The site poses a mixed chemical problem. The target is a YlxR domain-containing protein from Halarsenatibacteraceae, and the binder is a nanobody. Oily target residues (I19, L21, M22, V33, P35, P48) lie among acidic ones (E18, E20, D38, E81), with stretches of backbone open to hydrogen bonding. A binder must satisfy grease, charge and backbone together.

Target sequence: MSASPLEECAGCGDLRDEIELMRVVNNKGEVKVDPGSDLPGRGIYLCPQVKCLDLACEKNALKQELKVEITDELYESLVEEIKHG

Starting nanobody sequence: EVQLVESGGGLVQAGGSLRLSCAASGRTISTSLVGWFRQAPGKERTFVARITGRGGSTYYADSVKGRFTISRDNAKNTVYLQMNSLKPEDTAIYYCAARTYSASTGYAVYWGQGTQVTVSS

Here is the predicted structure of the unmutated complex.
């Protein structure tokens, strides 16, 4: 029996170990990637793939869970973080 | 990039102790989520323990809670797994993994090659 901190990708819905996912958090009004799982605030998890970001946007998961509007600037910044930062 | 090297595995009798090290090179893991995982022959990799970045918050699988302790030494860029009261069912290859982010490489997860732990009765 193993206990795993499985989290669901907000885009594709797959369950994966927390360490394999990108955590995105609204920290004090700023949306950030949280590689240490340290930041307080509302967070979601995504596979680090643009497809999964796009699916999450289609579902309004970022707006609903992070309580922020998804501007073109925010979207492009998340794409950059997925590709190479 | 980041290379992770596990060490400290070996053969130990039940009830014994081992301390595993996960030493990082290339980049600091001081702000990274770091986890230990293990894989017994013919089984899937399973979670053992993890430690968050700055906060140092720990979380353990139920099967090891109270016996294993994960810790971090940022001066040495190393994460440890202290394993006490070892049981034969702890026998596995132990892997560490670090979740990192930088402006130059973006989000990345690095895995070590693993270290064998064998607990004999």
């Amino acid at each position: 029996m193993s206990a795993s901190p499985l989290e669901e990708c907000a885009g594709c819905g797959d369950l994966r170990d927390e360490i394999e996912l990108m955590r995105v958090v609204n920290n004090k009004g700023e949306v950030k990637v949280d590689p240490g799982s340290d930041l307080p605030g509302r967070g979601i998890y995504l596979c680090p793939q643009v497809k999964c970001l796009d699916l999450a946007c289609e579902k309004n998961a970022l707006k609903q869970e992070l309580k922020v509007e998804i501007t073109d600037e925010l979207y492009e910044s998340l794409v950059e973080e997925i590709k190479h930062g | 990039e980041v290379q992770l090297v596990e060490s400290g595995g070996g053969l130990v009798q039940a009830g014994g102790s081992l301390r595993l090290s996960c030493a990082a090179s290339g980049r600091t893991i001081s702000t990274s989520l770091v986890g230990w995982f293990r894989q017994a022959p013919g089984k899937e990799r399973t979670f053992v323990a993890r430690i968050t970045g700055r906060g140092g918050s720990t979380y353990y699988a139920d099967s090891v809670k109270g016996r294993f302790t994960i810790s971090r030494d940022n001066a040495k860029n190393t994460v440890y797994l202290q394993m006490n009261s070892l049981k034969p069912e702890d026998t596995a290859i132990y892997y560490c993994a670090a979740r990192t982010y930088s402006a130059s490489t973006g989000y990345a997860v690095y895995w070590g090659q693993g270290t064998q732990v064998t607990v004999s009765s």

At the start, the binder's R50 pairs with the target's E18, and G53 bonds through its backbone to G36 and D38. In CDR3, R99 and Y107 cover the middle of the site. Structures and binding outcomes alike are computed, not measured: a structure prediction model's scoring of the interface decides each one. Every step starts from the best design so far, and its edits are kept only if predicted binding improves.

Q: What does R50Y + V109I do to the predicted strength of the complex?

A: Nothing notable, so the starting design stays. At the start of CDR2, R50 forms a salt bridge with E18. Y50 gives that up but lies against P5, E18 and I19 and hydrogen-bonds to I19's backbone. Late in CDR3, I109 touches I19 and E20 more fully than V109 did. Perhaps the new contacts roughly repay the lost charge pair.

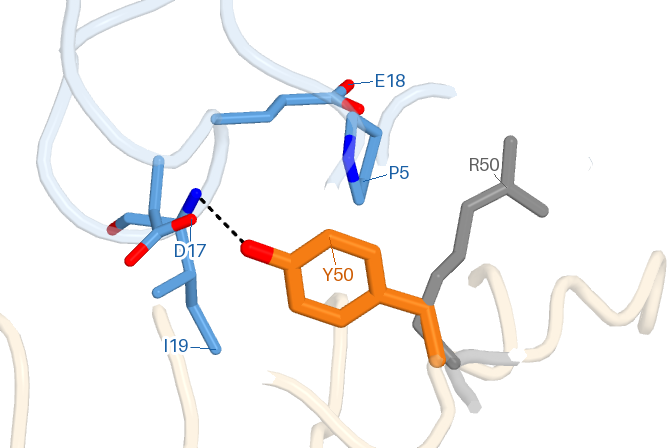
R50Y in close-up, old side chain gray and new one orange, with target residues P5, D17, E18 and I19 in blue. Each close-up shows one of several predicted models, with close polar atoms joined by dashes; only those that persist from model to model count as bonds in the text.

Q: Is the S32R + R99Y variant predicted to bind worse than the best design so far?

A: Yes, far worse; neither edit is kept. S32, in CDR1, only grazes P35 and G36. R99, in CDR3, hydrogen-bonds to S37 and to the backbone of E18, L21, D34 and P35. The model cannot place the variant with confidence, so its new contacts are unknown. One suspect is R32, a large charged side chain beside two residues that offer no opposite charge.

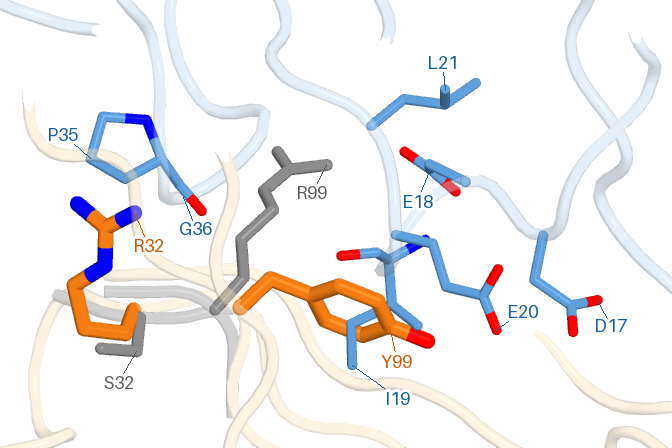
S32R and R99Y laid onto the earlier design's pose, near target residues E18, I19, L21, P35 and G36.

Q: What is the expected affinity change for the G53P + G106I variant?

A: A decrease, so both glycines stay. G53, in CDR2, uses its backbone to bond with G36 and D38, while G106, in CDR3, lies lightly against E81, H84 and G85. No reliable pose emerges for the variant. Proline's backbone has less capacity for hydrogen bonding than glycine's, which may cost the link at 53, though I106 could share the blame.

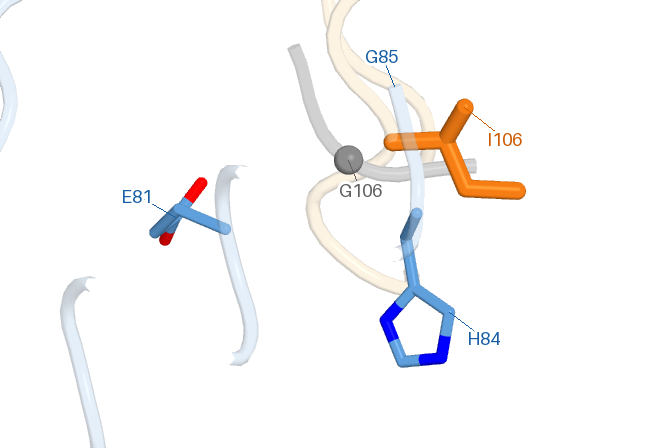
G106I in close-up, with target residues E81, H84 and G85.

Q: Would the G53Y + G55D variant hurt the binder's predicted grip on the target?

A: Yes, it would weaken binding, and the best design so far is unchanged. Both glycines sit at the tip of CDR2 and make backbone hydrogen bonds to D38; G53 also bonds with G36. The variant's own arrangement is uncertain. A likely problem is D55, which brings a negative charge towards the target's D38, where like charges repel.

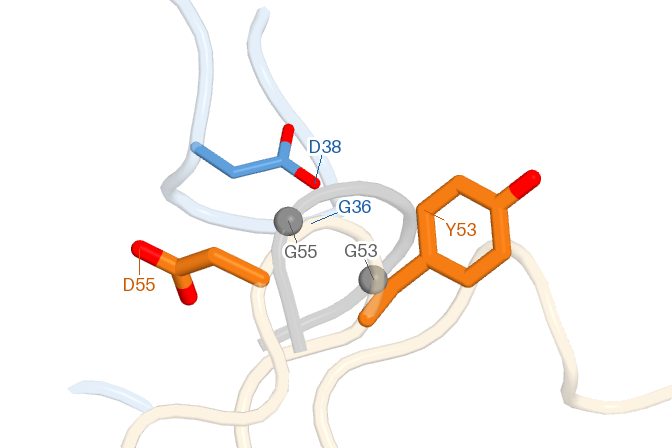
G53Y and G55D in close-up, with target residues G36 and D38.

Q: What does R54H + Y107R do to the predicted strength of the complex?

A: Weakens it; R54 and Y107 remain. R54, in CDR2, bonds to D38 through its backbone. Y107, in CDR3, rests on L21, M22 and P48, and hydrogen-bonds to the backbone of I19, L21 and E81. The model offers no trustworthy pose for the pair of edits. Arginine's charge probably suits the oily surroundings of 107 poorly, but the effect of H54 is not separated from it.

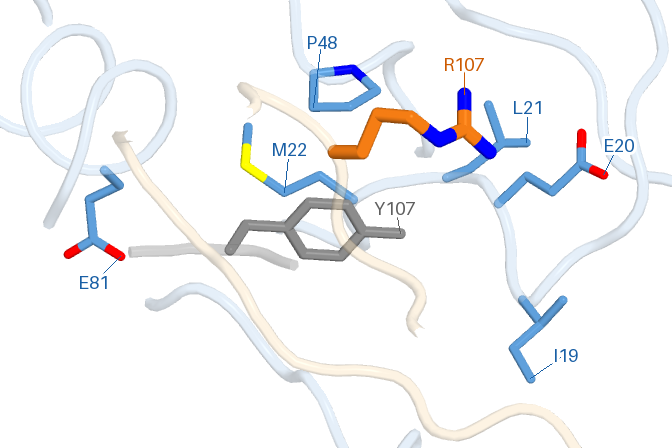
Y107R laid onto the earlier design's pose, with target residues I19, L21, M22, P48 and E81.

Q: Is the T100I + A103R + T105S + V109I variant predicted to bind worse than the best design so far?

A: Yes, worse, and none of the four edits is carried forward. All lie in CDR3, where the old side chains do little: T100 brushes P35, T105 brushes H84 and G85, V109 brushes I19 and E20, and A103 has no lasting contact. The new pose is unclear, and these slight contacts do not explain the loss or show which edit causes it.

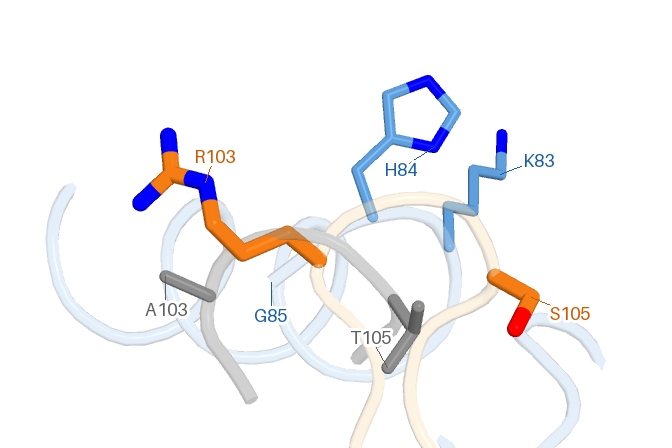
A103R and T105S in close-up, with target residues K83, H84 and G85.

Q: What is the expected affinity change for the T52N + G53A + R99L variant?

A: An increase, and all three edits are carried forward. In CDR2, N52 settles against S37 and hydrogen-bonds to D38, where T52 had only light contact. A53 keeps the backbone bonds to G36 and D38 and adds contact with G36. In CDR3, L99 loses R99's hydrogen bonds but still covers I19 and P35. Leucine may simply suit that oily pair, though the three edits cannot be ranked.

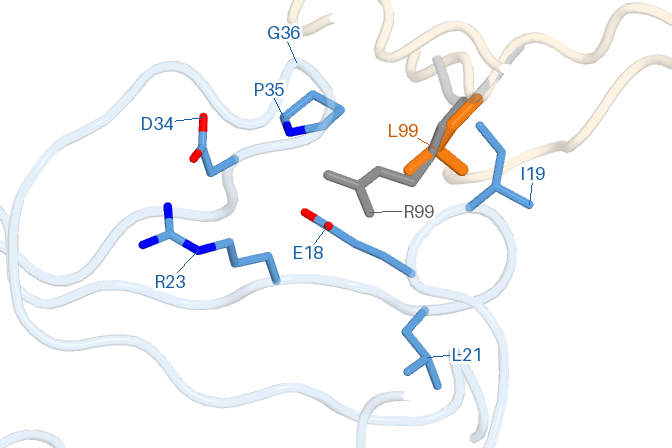
R99L in close-up, with target residues E18, I19, L21, D34 and P35.

Q: Would the Y101S + Y107L variant hurt the binder's predicted grip on the target?

A: No, it would improve it, and both edits join the best design so far. In CDR3, Y101 lies lightly on E81, and its replacement S101 lies just as lightly on H84 and G85. Y107 covers M22, V33 and P35; L107 covers M22, P48 and I82, and gains a backbone bond with I82. The oily leucine plausibly suits these neighbors, but the gain belongs to the pair.

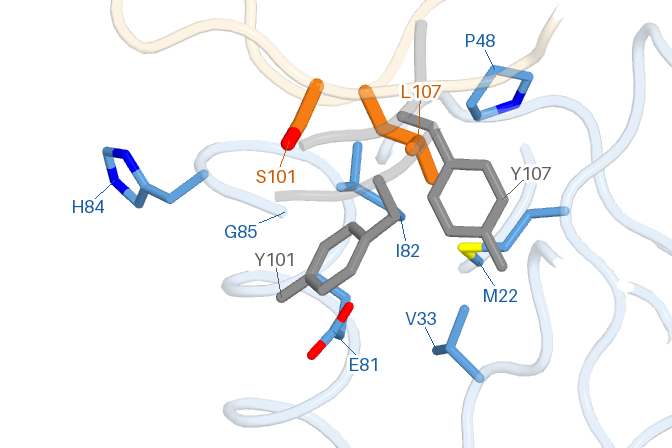
Y101S and Y107L in close-up, with target residues M22, V33, P48, I82 and H84.

Q: What does V34Y + L99I + L107V do to the predicted strength of the complex?

A: Weakens it, by a large margin; the previous design stands. V34, in CDR1, only grazes I19. L99 now sits on M22 and P48, which L107 also covers, along with I82. The variant has no dependable pose. Valine is shorter than leucine, so V107 may fill less of the oily surface, but Y34 and I99 are equally open to suspicion.

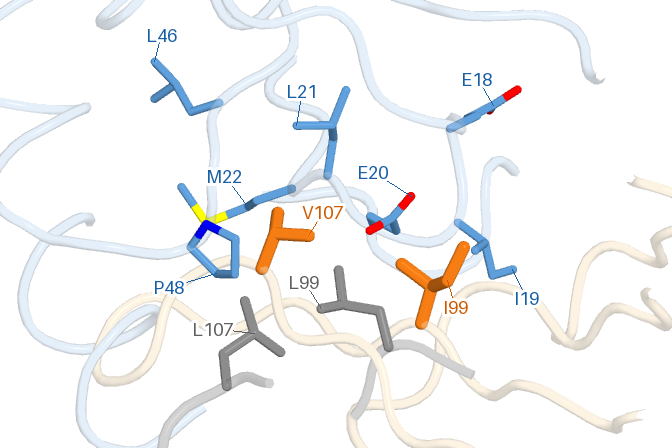
L99I and L107V laid onto the earlier design's pose, with target residues I19, L21, M22 and P48.

Q: Is the N52G + Y59Q variant predicted to bind worse than the best design so far?

A: Yes, far worse, so N52 and Y59 stay. In CDR2, N52 touches S37 and hydrogen-bonds to D38; G52 keeps only faint contact with G36 and D38. Q59 still rests on P5, as Y59 did. Meanwhile R50 gains contact with P5 and a salt bridge with D17. Those gains do not rescue the design, perhaps because glycine has no side chain to replace asparagine's contacts.

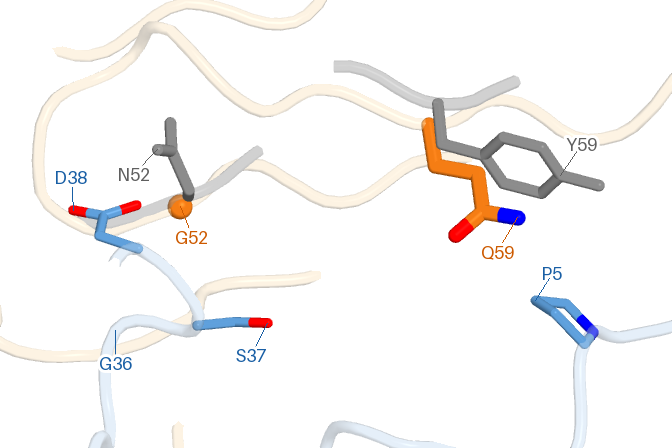
N52G and Y59Q in close-up, with target residues P5, G36, S37 and D38.

Q: What is the expected affinity change for the T31S + R54H + L107T + V109I variant?

A: A large decrease, and no edit is kept. T31, in CDR1, shares a backbone bond with G36. R54 now forms a salt bridge with D38 besides its backbone bond there. L107 covers M22, P48 and I82, and V109 leans on E20. How the variant sits is unresolved. Threonine is smaller and more polar than leucine, a plausible handicap at 107, but four edits are tangled together.

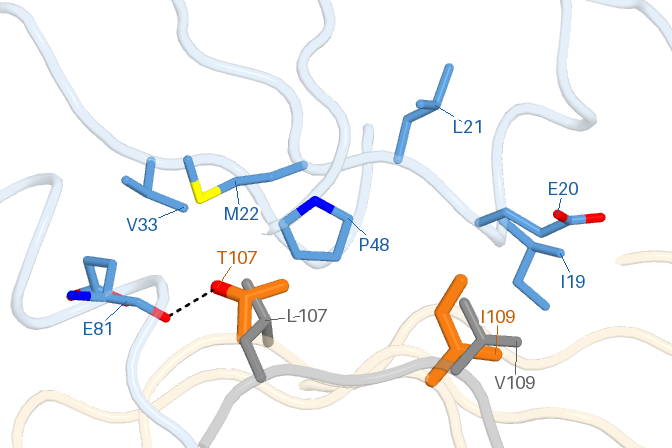
L107T and V109I in close-up, with target residues E20, M22, V33 and P48.

Q: Would the R50K + A53L variant hurt the binder's predicted grip on the target?

A: Yes, it would weaken binding greatly, so R50 and A53 remain. R50 pairs with E18, and A53 fits against G36 while its backbone bonds to G36 and D38. The variant's contacts cannot be read reliably. Lysine keeps the positive charge, so the bulk of L53 in a spot held by a small residue may matter more, though this step cannot prove it.

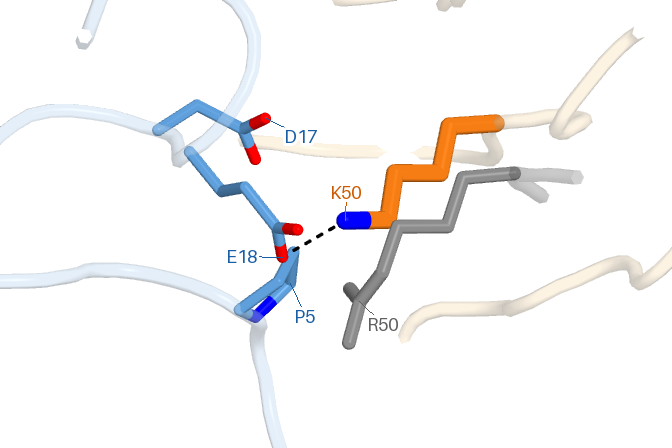
R50K in close-up, with target residues P5, D17 and E18.

Q: What does L107R + V109L do to the predicted strength of the complex?

A: Weakens it severely; neither edit is adopted. L107 is the oily CDR3 contact for M22, P48 and I82, and V109 rests on E20. Again the model settles on no clear pose. The charge of R107 is a poor match for oily neighbors, which may account for much of the loss, with L109 as a possible contributor.

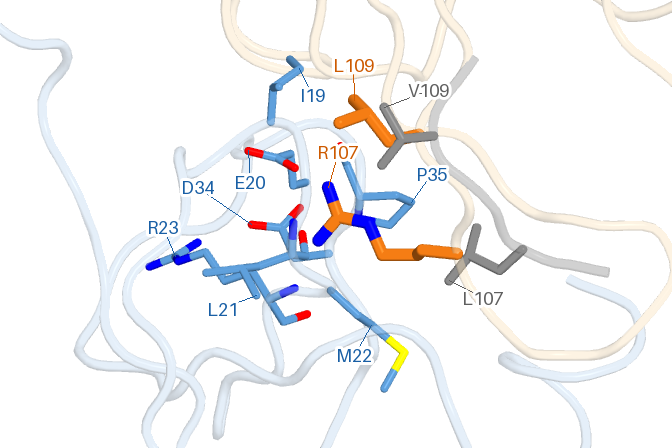
L107R and V109L laid onto the earlier design's pose, with target residues I19, E20, L21 and M22.

Q: Is the A53S + G106T + V109I variant predicted to bind worse than the best design so far?

A: Yes, far worse, and the best design so far is untouched. A53 contacts G36 and bonds through its backbone to G36 and D38. G106 lies lightly along I82, K83 and H84, and V109 touches E20. The variant's pose is in doubt. At 106, any side chain larger than glycine's hydrogen may crowd the target, but the edits are not tested apart.

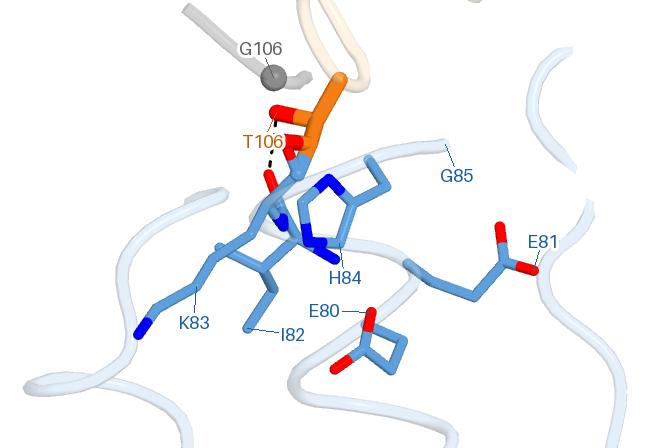
G106T in close-up, with target residues E81, I82, K83 and H84.

Q: What is the expected affinity change for the L33R + G106F variant?

A: A decrease, so L33 and G106 stay. Here the new contacts are visible, and they look rich. In CDR1, R33 forms a salt bridge with E18, hydrogen-bonds to S37 and to the backbone of E18 and L21, and keeps the backbone bond with P35. F106 reaches K83, and S101 bonds to H84's backbone. Yet R33 loses L33's oily contact with I19, which may be part of the cost.

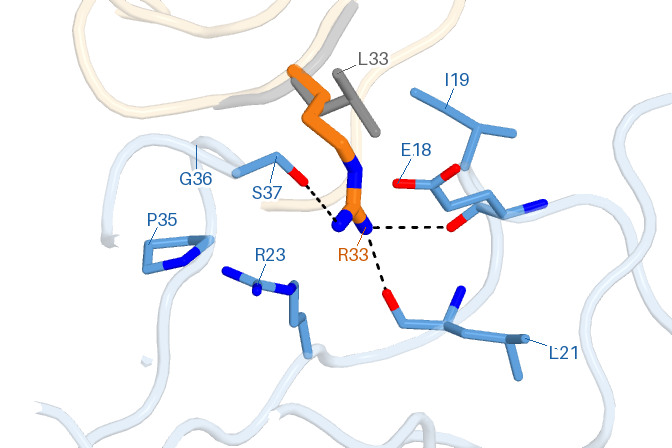
L33R in close-up, with target residues E18, I19, L21, P35 and S37.

Q: Would the T31P + L33M + G106S + L107Q variant hurt the binder's predicted grip on the target?

A: Yes, it would weaken binding by a large margin; all four residues revert. T31 bonds with G36 through its backbone, L33 covers E18, I19, G36 and S37, G106 skims I82 to H84, and L107 covers M22, P48 and I82. The variant's placement is not credible enough to read. Polar Q107 is probably a poor substitute for leucine on that oily surface, but it does not act alone.

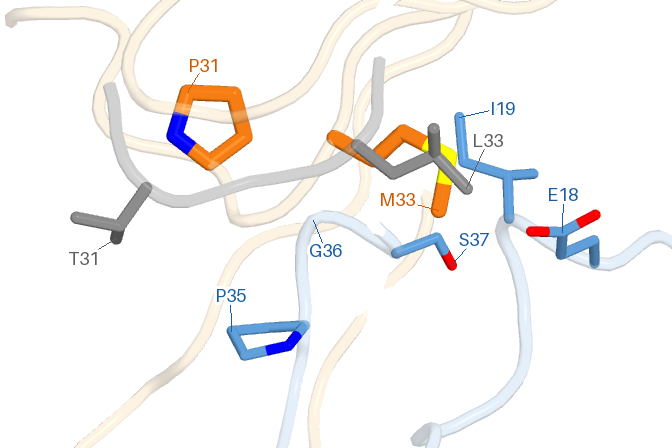
T31P and L33M in close-up, with target residues E18, I19, P35 and G36.

Q: What does L99V + T100V + L107Y + V109A do to the predicted strength of the complex?

A: Strengthens it, and all four CDR3 edits are carried forward. L99 sits on M22 and P48, whereas V99 sits on I19 and P35. Y107 covers M22, V33, P35, P48 and E81, and bonds through its backbone with E81 and I82. S101 now hydrogen-bonds to E81, and A103 gains a backbone bond with H84. V100 touches nothing steadily, and A109 only skims I19. Tyrosine's broad aromatic ring may help it span more surface than leucine, but the credit is shared.

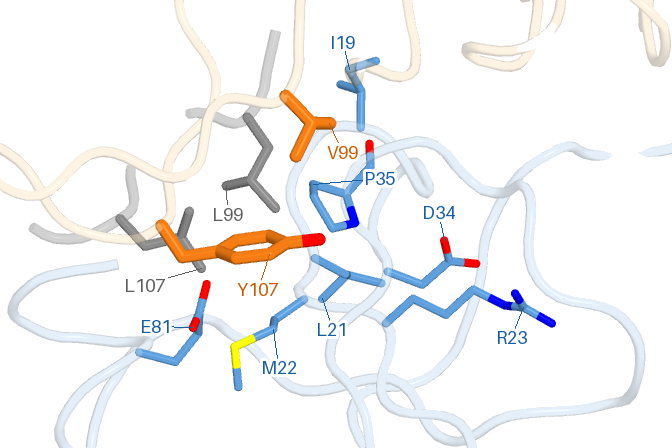
L99V and L107Y in close-up, with target residues I19, M22, P35 and E81.

Q: Is the V34H + G35A + Y107D variant predicted to bind worse than the best design so far?

A: Yes, far worse; none of it is kept. V34 and G35, in CDR1, each make slight contact with I19, while Y107 is the broad CDR3 contact just described. The model gives no firm pose. D107 would put a negative charge among oily residues and near E81, a likely source of trouble, though the CDR1 edits may add to it.

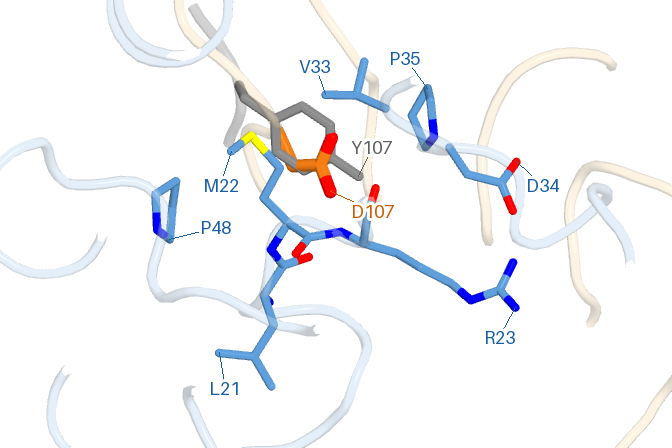
Y107D laid onto the earlier design's pose, with target residues M22, V33, P35 and P48.

Q: What is the expected affinity change for the R50V + R54S variant?

A: A decrease, so both arginines stay. V50 has no lasting contact in place of R50's salt bridge with E18. S54 keeps the backbone bond to D38 and adds a hydrogen bond, but loses the salt bridge. Nearby, A53 drops its backbone bond to D38. Y107 gains bonds to the backbone of R23 and D34, yet leaves P48 and loses its backbone bond with I82. The loss of two charge pairs with an acidic target is the simplest explanation.

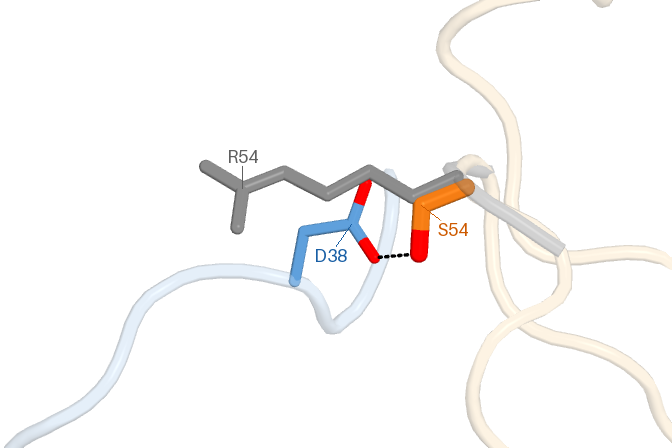
R54S in close-up, with target residue D38.

The best design overall is therefore the one that took up L99V + T100V + L107Y + V109A, on top of the edits kept earlier. It is predicted to bind far better than the start, with moderate confidence in its interface.

Final nanobody sequence: EVQLVESGGGLVQAGGSLRLSCAASGRTISTSLVGWFRQAPGKERTFVARINARGGSTYYADSVKGRFTISRDNAKNTVYLQMNSLKPEDTAIYYCAAVVSSASTGYAAYWGQGTQVTVSS

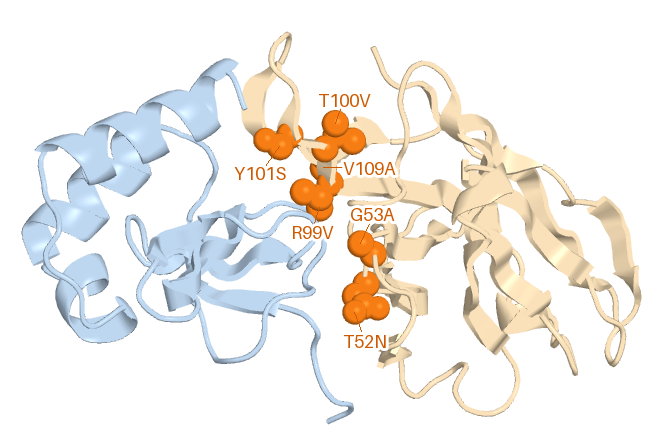
The whole final complex, target pale blue and binder pale orange, with the side chains that differ from the start as orange spheres.

Q: What does this target want from a binder?

A: The predictions favor an oily CDR3 center flanked by positive charge in CDR2. Position 107 wants a broad, oily or aromatic side chain: Y and L both appear in improved designs, while every set containing R, V, T, Q or D there loses. Position 99 accepts L or V against I19 and P35, though I and Y fall in losing company. In CDR1, L33 is worth keeping for its contact with I19, since neither R nor M comes with a gain.

In CDR2, R50 and R54 answer E18 and D38. R50 is not irreplaceable, because Y50 holds level in one pairing. N52 suits S37 and D38, and position 53 favors a small residue whose backbone can reach G36 and D38: alanine does well there, while P, Y, L and S all arrive in losing sets. Glycine looks safest at 106, where I, T, F and S all do so too.

What to avoid is charge at 107, bulk at 53 and added negative charge near D38. Most of these edits were tested in groups, so the lessons are leads rather than proofs. Extra polar contacts are no guarantee either, as L33R + G106F shows.